A proline in a surface loop sat at the heart of this site on bacterial 2-amino-4-hydroxy-6-hydroxymethyldihydropteridine pyrophosphokinase, with nonpolar neighbors close by and charged residues around them. The binder was a helical minibinder of 66 residues. All structures and binding outcomes here were predicted, and none was measured.

Target sequence: MSAHRYLIALGSNMRVPRIGGPRAVLRAAIDHIAAKGIAVDEVARIVTSAPVGPSQRRYANSAALVTSDLRPEAMLREMQAIERAFGRRRRGQRWRARPLDIDLILWSGVDFVSDRLAIPHPAFRIRPFVLGPAAEIAPLWRDPSTGLTLRQLSTRLTAPRPLPRARNTNRVNSARGPLAQSVEQLTFNQ

Starting binder: MTLRELEQRIAQIIEIIIMGYNDDKYWKELLEVHKEFLKRAKGKNKEKFKELVEEAEEILKERKKK

Folding the sequences together gives this model.
Amino acid sequence: MSAHRYLIALGSNMRVPRIGGPRAVLRAAIDHIAAKGIAVDEVARIVTSAPVGPSQRRYANSAALVTSDLRPEAMLREMQAIERAFGRRRRGQRWRARPLDIDLILWSGVDFVSDRLAIPHPAFRIRPFVLGPAAEIAPLWRDPSTGLTLRQLSTRLTAPRPLPRARNTNRVNSARGPLAQSVEQLTFNQ
Amino acid sequence: MTLRELEQRIAQIIEIIIMGYNDDKYWKELLEVHKEFLKRAKGKNKEKFKELVEEAEEILKERKKK
């Protein structure tokens, strides 16, 4: 049986009554991962992130490197079990908030794509709240899809070259764009 | 396109966007690739891609308000 290494991202945007606020939720989540016999090799500092989209806020984010003999779909099931232990989603899906979100970002087996799981995670490359913590603990790990290291991806996201001018960057604020804003957010989160 | 090809296209589009070429057409293509992946997704992927599609639709809606 082979050991597998995973980079995972953790996020929390709400309080869990028996645990505490988002930061306490993330710490407790790491403890639950370890209690399942999954080795926790590194844990990034917990950071606050600004919303990327118009409707969601994330109050605390981190990343971890873990080692296990679990293959990707089994690892996913264990992470989903932890998410469920931290609170049930409301029936009817009227609430979009989750007390704990755990995503599989990268895997030592390179990639895994199925109808149930995609590794590398499809959105991680444009999420500074994932890339920042990930680059802290695994700066040299290469994204198999782009060939770039996590440090290179994080640097490109936070220090764009050359950025289109204001009128042609309508996804971004015409004043200076979200990439420049993301760099400020990373430096502020200390 | 296979699921793997869809994932590869997502990575290509995202690379273009992070290089600073974030025209509406790239966001629109990303939305369509997410929708195609969503049609085939099950379990956790279905939840993830529903959220990604919704997020992309919100972004494009906000860009149209200009």
């Amino acid at each position: 049986m082979s050991a597998h290494r995973y980079l995972i991202a953790l996020g929390s945007n709400m309080r869990v009554p028996r645990i505490g606020g988002p930061r306490a939720v993330l710490r407790a989540a790491i403890d639950h991962i370890a209690a399942k016999g999954i080795a926790v090799d590194e844990v990034a500092r917990i950071v606050t992130s600004a919303p990327v989209g118009p409707s969601q806020r994330r109050y605390a984010n981190s990343a971890a490197l873990v080692t296990s003999d679990l293959r990707p779909e089994a690892m996913l099931r264990e992470m989903q079990a932890i998410e469920r232990a931290f609170g049930r989603r409301r029936r009817g899906q009227r609430w979009r908030a989750r007390p704990l979100d755990i995503d599989l970002i990268l895997w030592s087996g390179v990639d895994f794509v199925s109808d149930r799981l995609a590794i590398p995670h499809p959105a991680f490359r444009i999420r500074p709240f994932v890339l920042g913590p990930a680059a802290e603990i695994a700066p040299l790990w290469r994204d198999p899809s782009t060939g770039l290291t996590l440090r290179q991806l994080s640097t490109r996201l936070t220090a764009p070259r050359p950025l289109p001018r204001a009128r042609n960057t309508n996804r971004v604020n015409s004043a200076r764009g979200p990439l420049a804003q993301s760099v400020e957010q990373l430096t502020f989160n200390q | 396109m296979t699921l793997r090809e869809l994932e590869q296209r997502i990575a290509q589009i995202i690379e273009i966007i992070i290089m600073g070429y974030n025209d509406d057409k790239y966001w629109k293509e990303l939305l369509e690739v997410h929708k195609e992946f969503l049609k085939r997704a099950k379990g956790k992927n279905k939840e993830k891609f529903k959220e990604l599609v919704e997020e992309a639709e919100e972004i494009l809606k906000e860009r149209k308000k200009k």

At the start, binder I10, F49 and L52 gathered around that proline, target P122. Binder helix 1 ran past target V113, R125 and S145, a loop carrying K42 met target D115, and helix 3 offered K44 and K48 to the acidic target residues E83, D101 and D103. Each step made a substitution in the parent, the best design up to that point.

Step 1 was E15H, at a helix 1 glutamate that only grazed target T146. The result was a predicted gain, and the variant became the parent. In a shifted pose, the histidine rested against target T146 and L148, while binder K48 reached target H121. A largely neutral ring probably suited this threonine and leucine surface better than a carboxylate did.

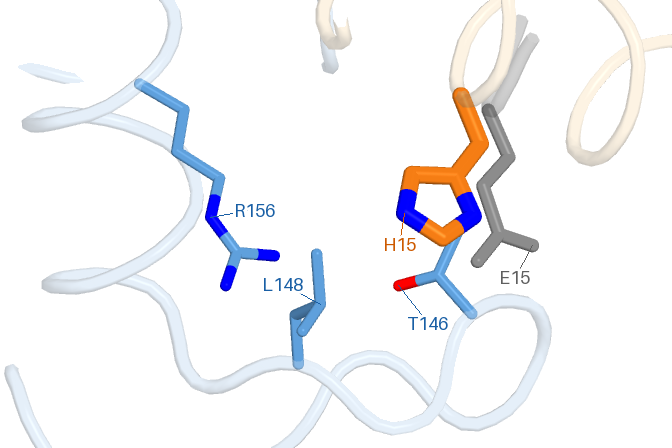
E15H beside target T146, L148 and R156, with the old side chain gray, the new one orange and target residues blue. Here and below, any dashes link polar atoms that lie close in one sampled model; the text follows the consensus of the predictions, so the two can differ.

Step 2, E7H, replaced a helix 1 glutamate that lay against target V113, formed a salt bridge with R125 and hydrogen-bonded to S145. The predicted effect was strongly positive, and H7 joined H15 in the parent. The histidine kept the V113 contact and hydrogen-bonded to the backbone of target P120. As the binder moved, its K48 also paired with target E83. A ring that could both pack and bond to the main chain may have been worth more than the salt bridge, since charged groups pay heavily to shed water.

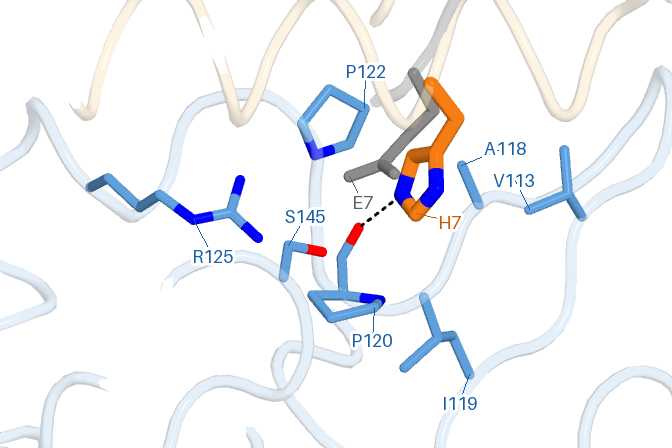
E7H among target V113, P120, P122, R125 and S145.

In step 3, L3V shortened a leucine near the start of helix 1 that leaned on target S114 and D115. A large predicted loss followed. The variant could not be placed reliably on the target, so there were no new contacts to read. Valine's shorter reach and lower helix propensity were both plausible causes.

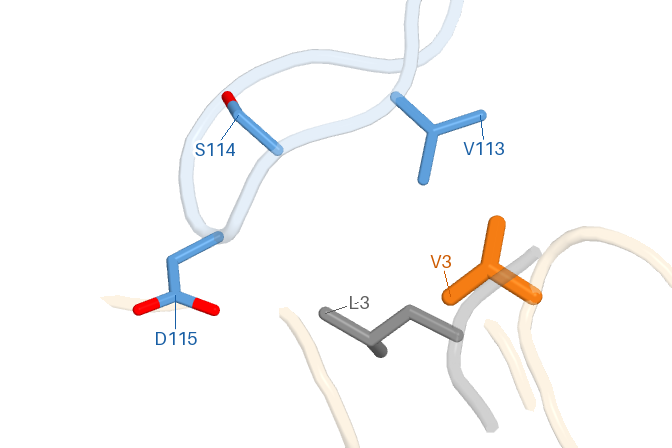
L3V next to target V113, S114 and D115.

Step 4 introduced I17D in helix 1, where the isoleucine had no consistent contact with the target. The predicted effect was strongly negative, and the binding arrangement became uncertain. Aspartate is charged and a poor helix former, so it may have disturbed the binder's own fold.

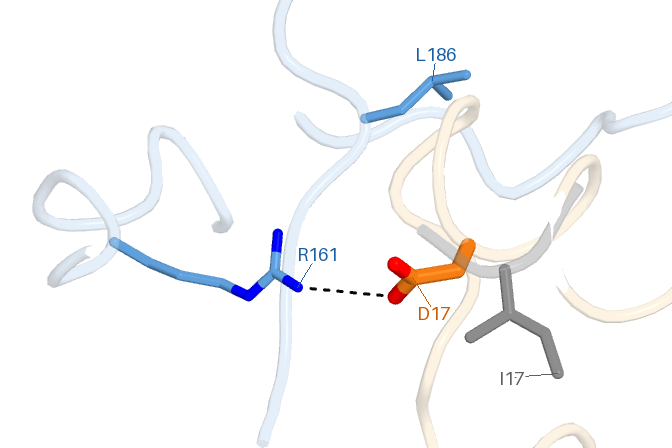
I17D with target R161 and L186.

Step 5, R63H, changed an arginine late in helix 3 that had no regular target partner. It brought a predicted loss. The histidine found no partner either, though the pose shifted, bringing binder F37 against target A118 and binder E51 into a salt bridge with target R89. These contacts did not explain the result.

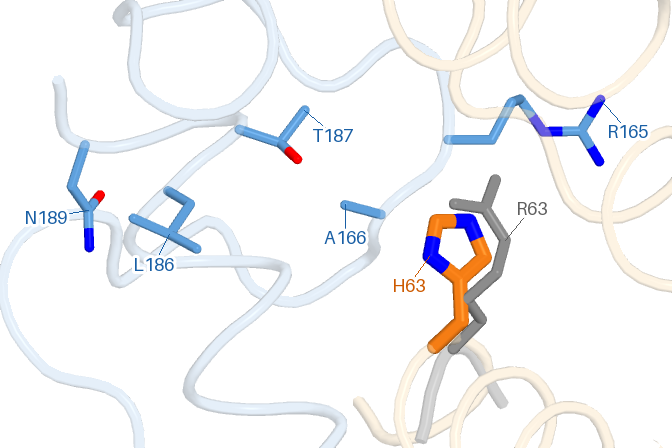
R63H with target R165, L186, T187 and N189.

Step 6 was K48F. This helix 3 lysine had formed salt bridges with target E83, D101 and D103 and a hydrogen bond to the backbone of I102. The predicted effect was negative. The phenylalanine settled instead on target H121, P122 and A123, and binder I10 lost its contact with P122. The new nonpolar packing apparently could not make up for removing a positive charge from the acidic patch.

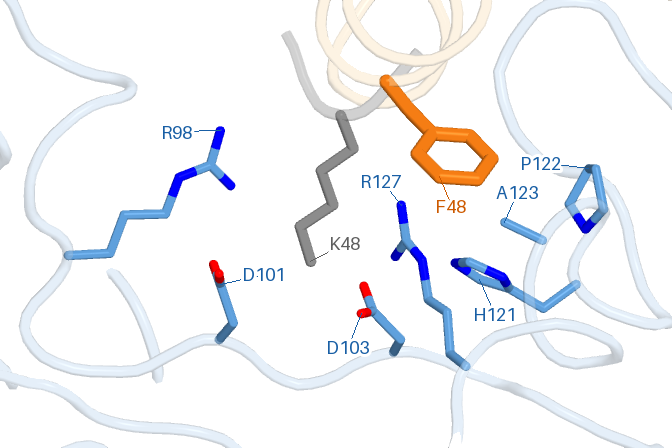
K48F amid target D101, D103, H121, P122 and A123.

In step 7, A41N enlarged a binder loop alanine that just brushed target D115. The outcome was a predicted loss. The asparagine made fuller contact with D115, but binder K42 and N45 both lost their hold on target R116. The extra bulk may have unsettled these neighbors.

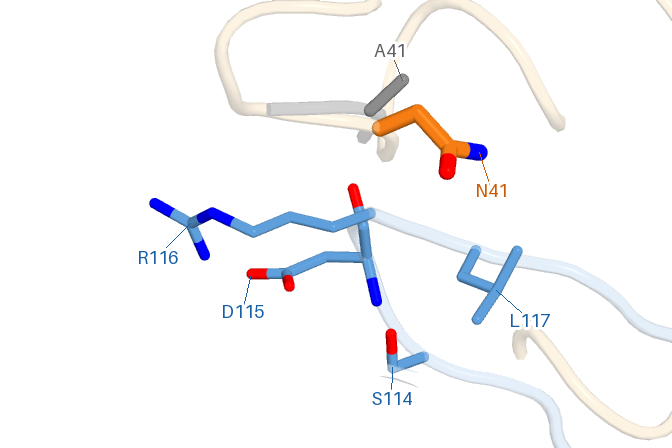
A41N alongside target S114, D115, R116 and L117.

Step 8, K44L, removed a helix 3 lysine that sat near another positive charge, target R84. The predicted effect was negative. The leucine lay against target Q80, and farther away binder M19 parted from target R156. Any relief from repulsion was probably outweighed by putting a hydrophobic side chain in such polar surroundings.

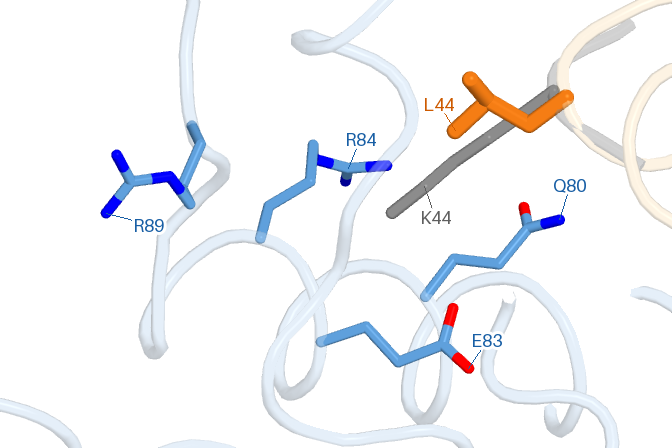
K44L near target Q80, E83, R84 and R89.

Step 9 made I10Y, at the helix 1 isoleucine resting on target P122. The predicted loss was large, and no dependable model of the complex emerged. Tyrosine's long, hydroxyl-tipped ring likely did not fit the space beside the proline.

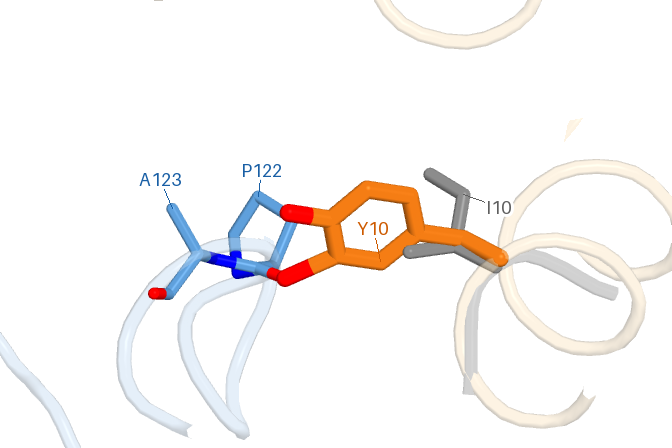
I10Y beside target P122 and A123.

Step 10 returned to the unpartnered helix 3 arginine with R63Q. The predicted effect was neutral, and the parent was retained. Glutamine also made no lasting target contact, while a shift in pose moved binder N45 from the backbone of target R116 to that of S114 and D115. Losing the charge therefore seemed tolerable, and the earlier loss may have reflected histidine itself, perhaps its weaker preference for helices.

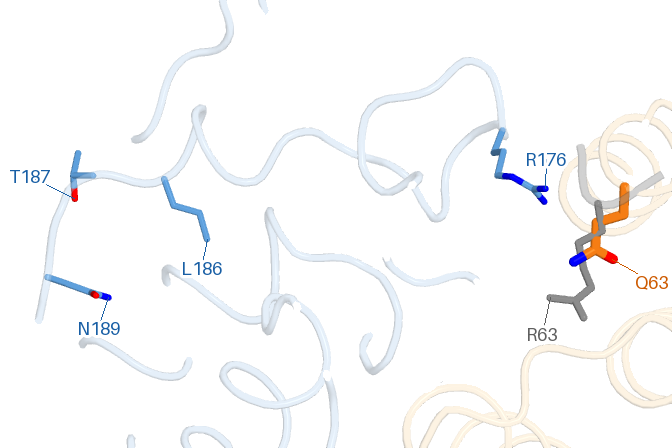
R63Q with target R176, L186, T187 and N189.

Step 11 was I59Y, at a helix 3 isoleucine in marginal contact with target I126. The prediction was essentially unchanged. The tyrosine merely skimmed target L186, and binder I14 slipped off target I126. Position 59 appeared peripheral enough to accept a ring without profiting from it.

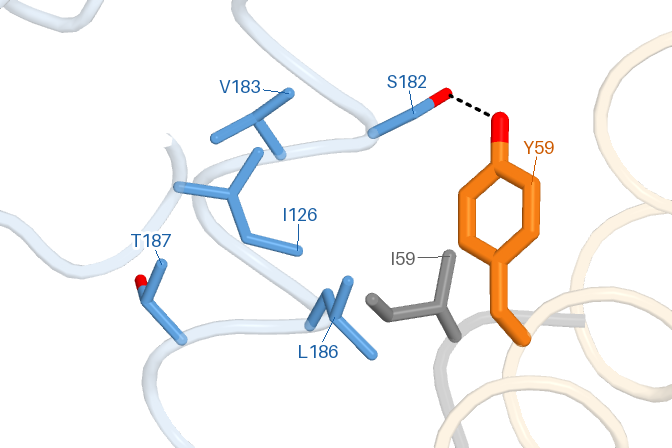
I59Y with target I126, V183 and L186.

In step 12, K44Q revisited the lysine near target R84. There was no clear predicted gain or loss, so K44 stayed. The glutamine lightly touched target L76, Q80 and E83. Binder Q8 gained a hydrogen bond to the backbone of target S145, while binder K48 lost its salt bridges to target E83 and D101. Taken with K44L, this suggested that polarity mattered more than charge at this position in this parent.

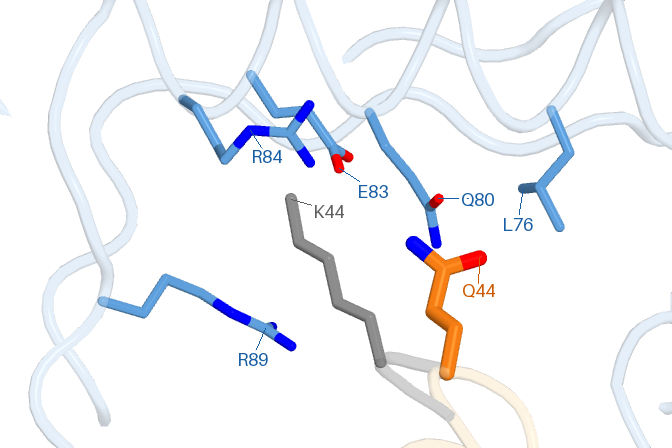
K44Q near target L76, Q80, E83 and R84.

Step 13, N22L, altered an asparagine in the loop after helix 1 that lay against target L163. A predicted loss resulted. The leucine did not keep that contact, although the shifted binder set N45 against target R116 and F49 against target P122. Asparagine adopts turn conformations that leucine disfavors, so the loop's shape may have suffered.

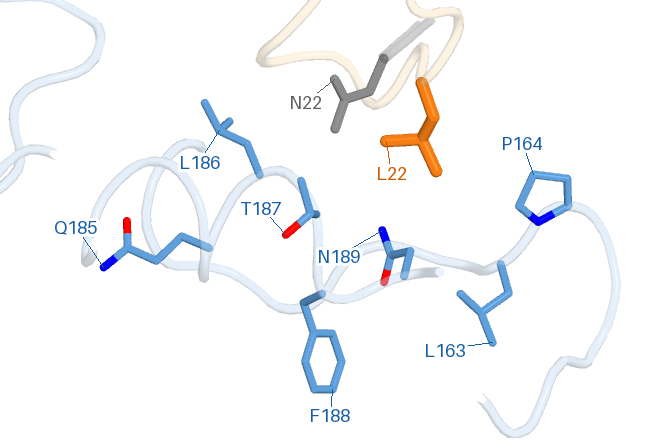
N22L with target L163, P164, L186 and F188.

Step 14 was A41Y, at the loop alanine on the fringe of target D115. The predicted effect was strongly negative. The tyrosine spread over target D115, R116 and L117 and hydrogen-bonded to the R116 backbone, but the binder moved, taking its K42 off target R116 and its L3 off target S114. Together with A41N, this implied that larger residues here won contacts at their neighbors' expense.

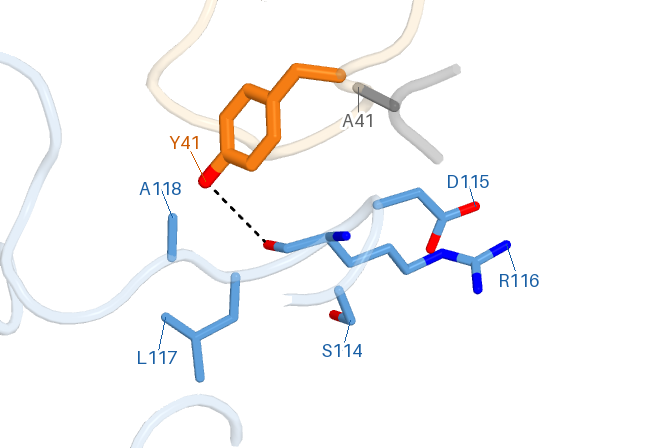
A41Y alongside target D115, R116, L117 and A118.

In step 15, I59L exchanged the isoleucine at the edge of target I126 for its isomer. Predicted binding stayed about level, and the substitution was not kept. The leucine had no persistent target contact, again suggesting that position 59 contributed little to the interface.

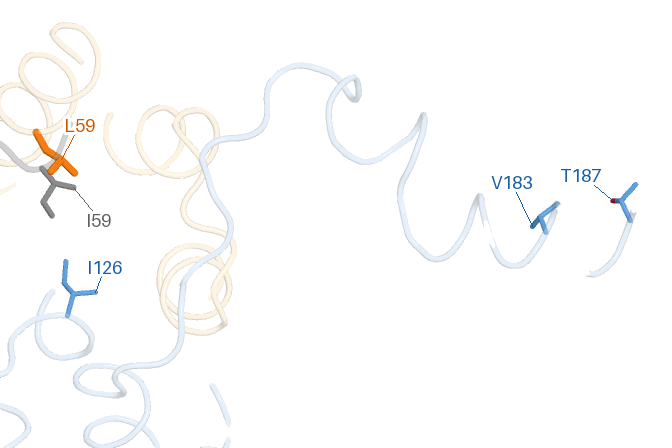
I59L with target I126, V183 and T187.

Step 16, K66Q, neutralized the side chain of the binder's C-terminal lysine, which had no stable contact with the target. The predicted effect was negligible, and the parent stood. The glutamine was equally unengaged, as might be expected at a loose chain end.

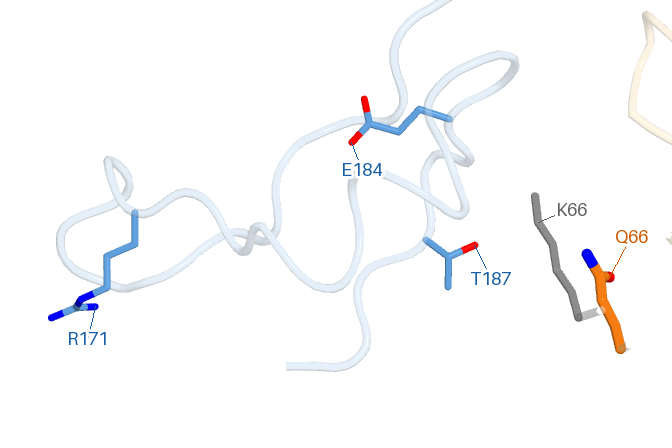
K66Q with target R171, E184 and T187.

Step 17 was N45L, at an asparagine early in helix 3 that hydrogen-bonded to the backbone of target R116. It gave a predicted gain and was carried forward. The leucine nestled against target R116, L117 and A118. In the adjusted pose, binder K44 left target R84, formed salt bridges with D101 and D103, and took over from binder K48 the hydrogen bond to the I102 backbone. Asparagine had switched backbone partners from variant to variant, so nonpolar packing may have seated the helix better, with the improved charge pairing perhaps contributing too.

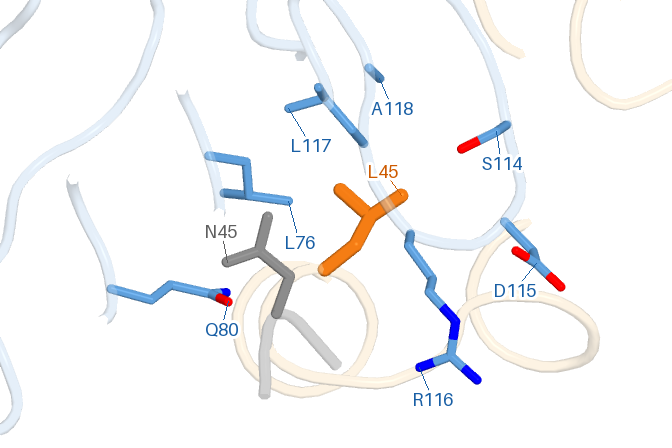
N45L beside target D115, R116, L117 and A118.

The best design overall was E7H+E15H+N45L, a large predicted gain over the start, with a confidently modelled interface.

Final binder: MTLRELHQRIAQIIHIIIMGYNDDKYWKELLEVHKEFLKRAKGKLKEKFKELVEEAEEILKERKKK

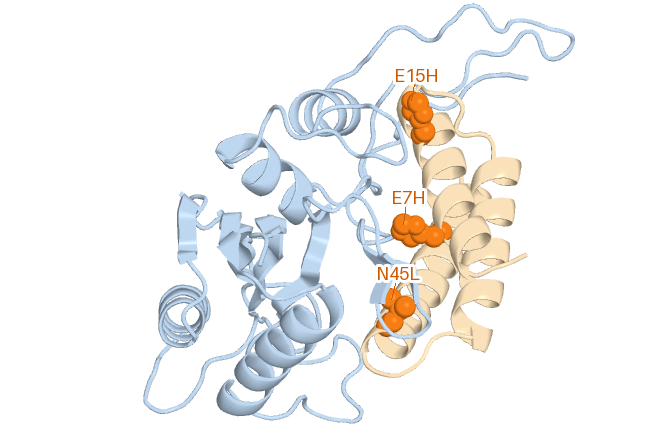
The whole final complex, with the target pale blue, the binder pale orange and the side chains of E7H+E15H+N45L as orange spheres.

The predictions favored a binder with histidine at position 7, against target V113 and bonded to the P120 backbone, histidine at 15 on target T146, and leucine at 45 along target R116 to A118. They also favored keeping leucine at 3 by target S114 and D115, and lysine at 48 facing target D101 and D103. Position 44 did best with a polar side chain, and its lysine ended up in the same acidic patch. In the final model, binder F49 and L52 covered target P122, K42 held target D115, and E47, E51 and E55 paired with target R89, R98 and R127, respectively, although no step tested those positions.

The predictions disfavored enlarging binder A41, tyrosine at 10, valine at 3, and hydrophobic replacements for K44 or K48. Away from the center of the site, they also counted against aspartate at 17, leucine at 22 and histidine at 63, whereas positions 59 and 66 tolerated the side chains tried.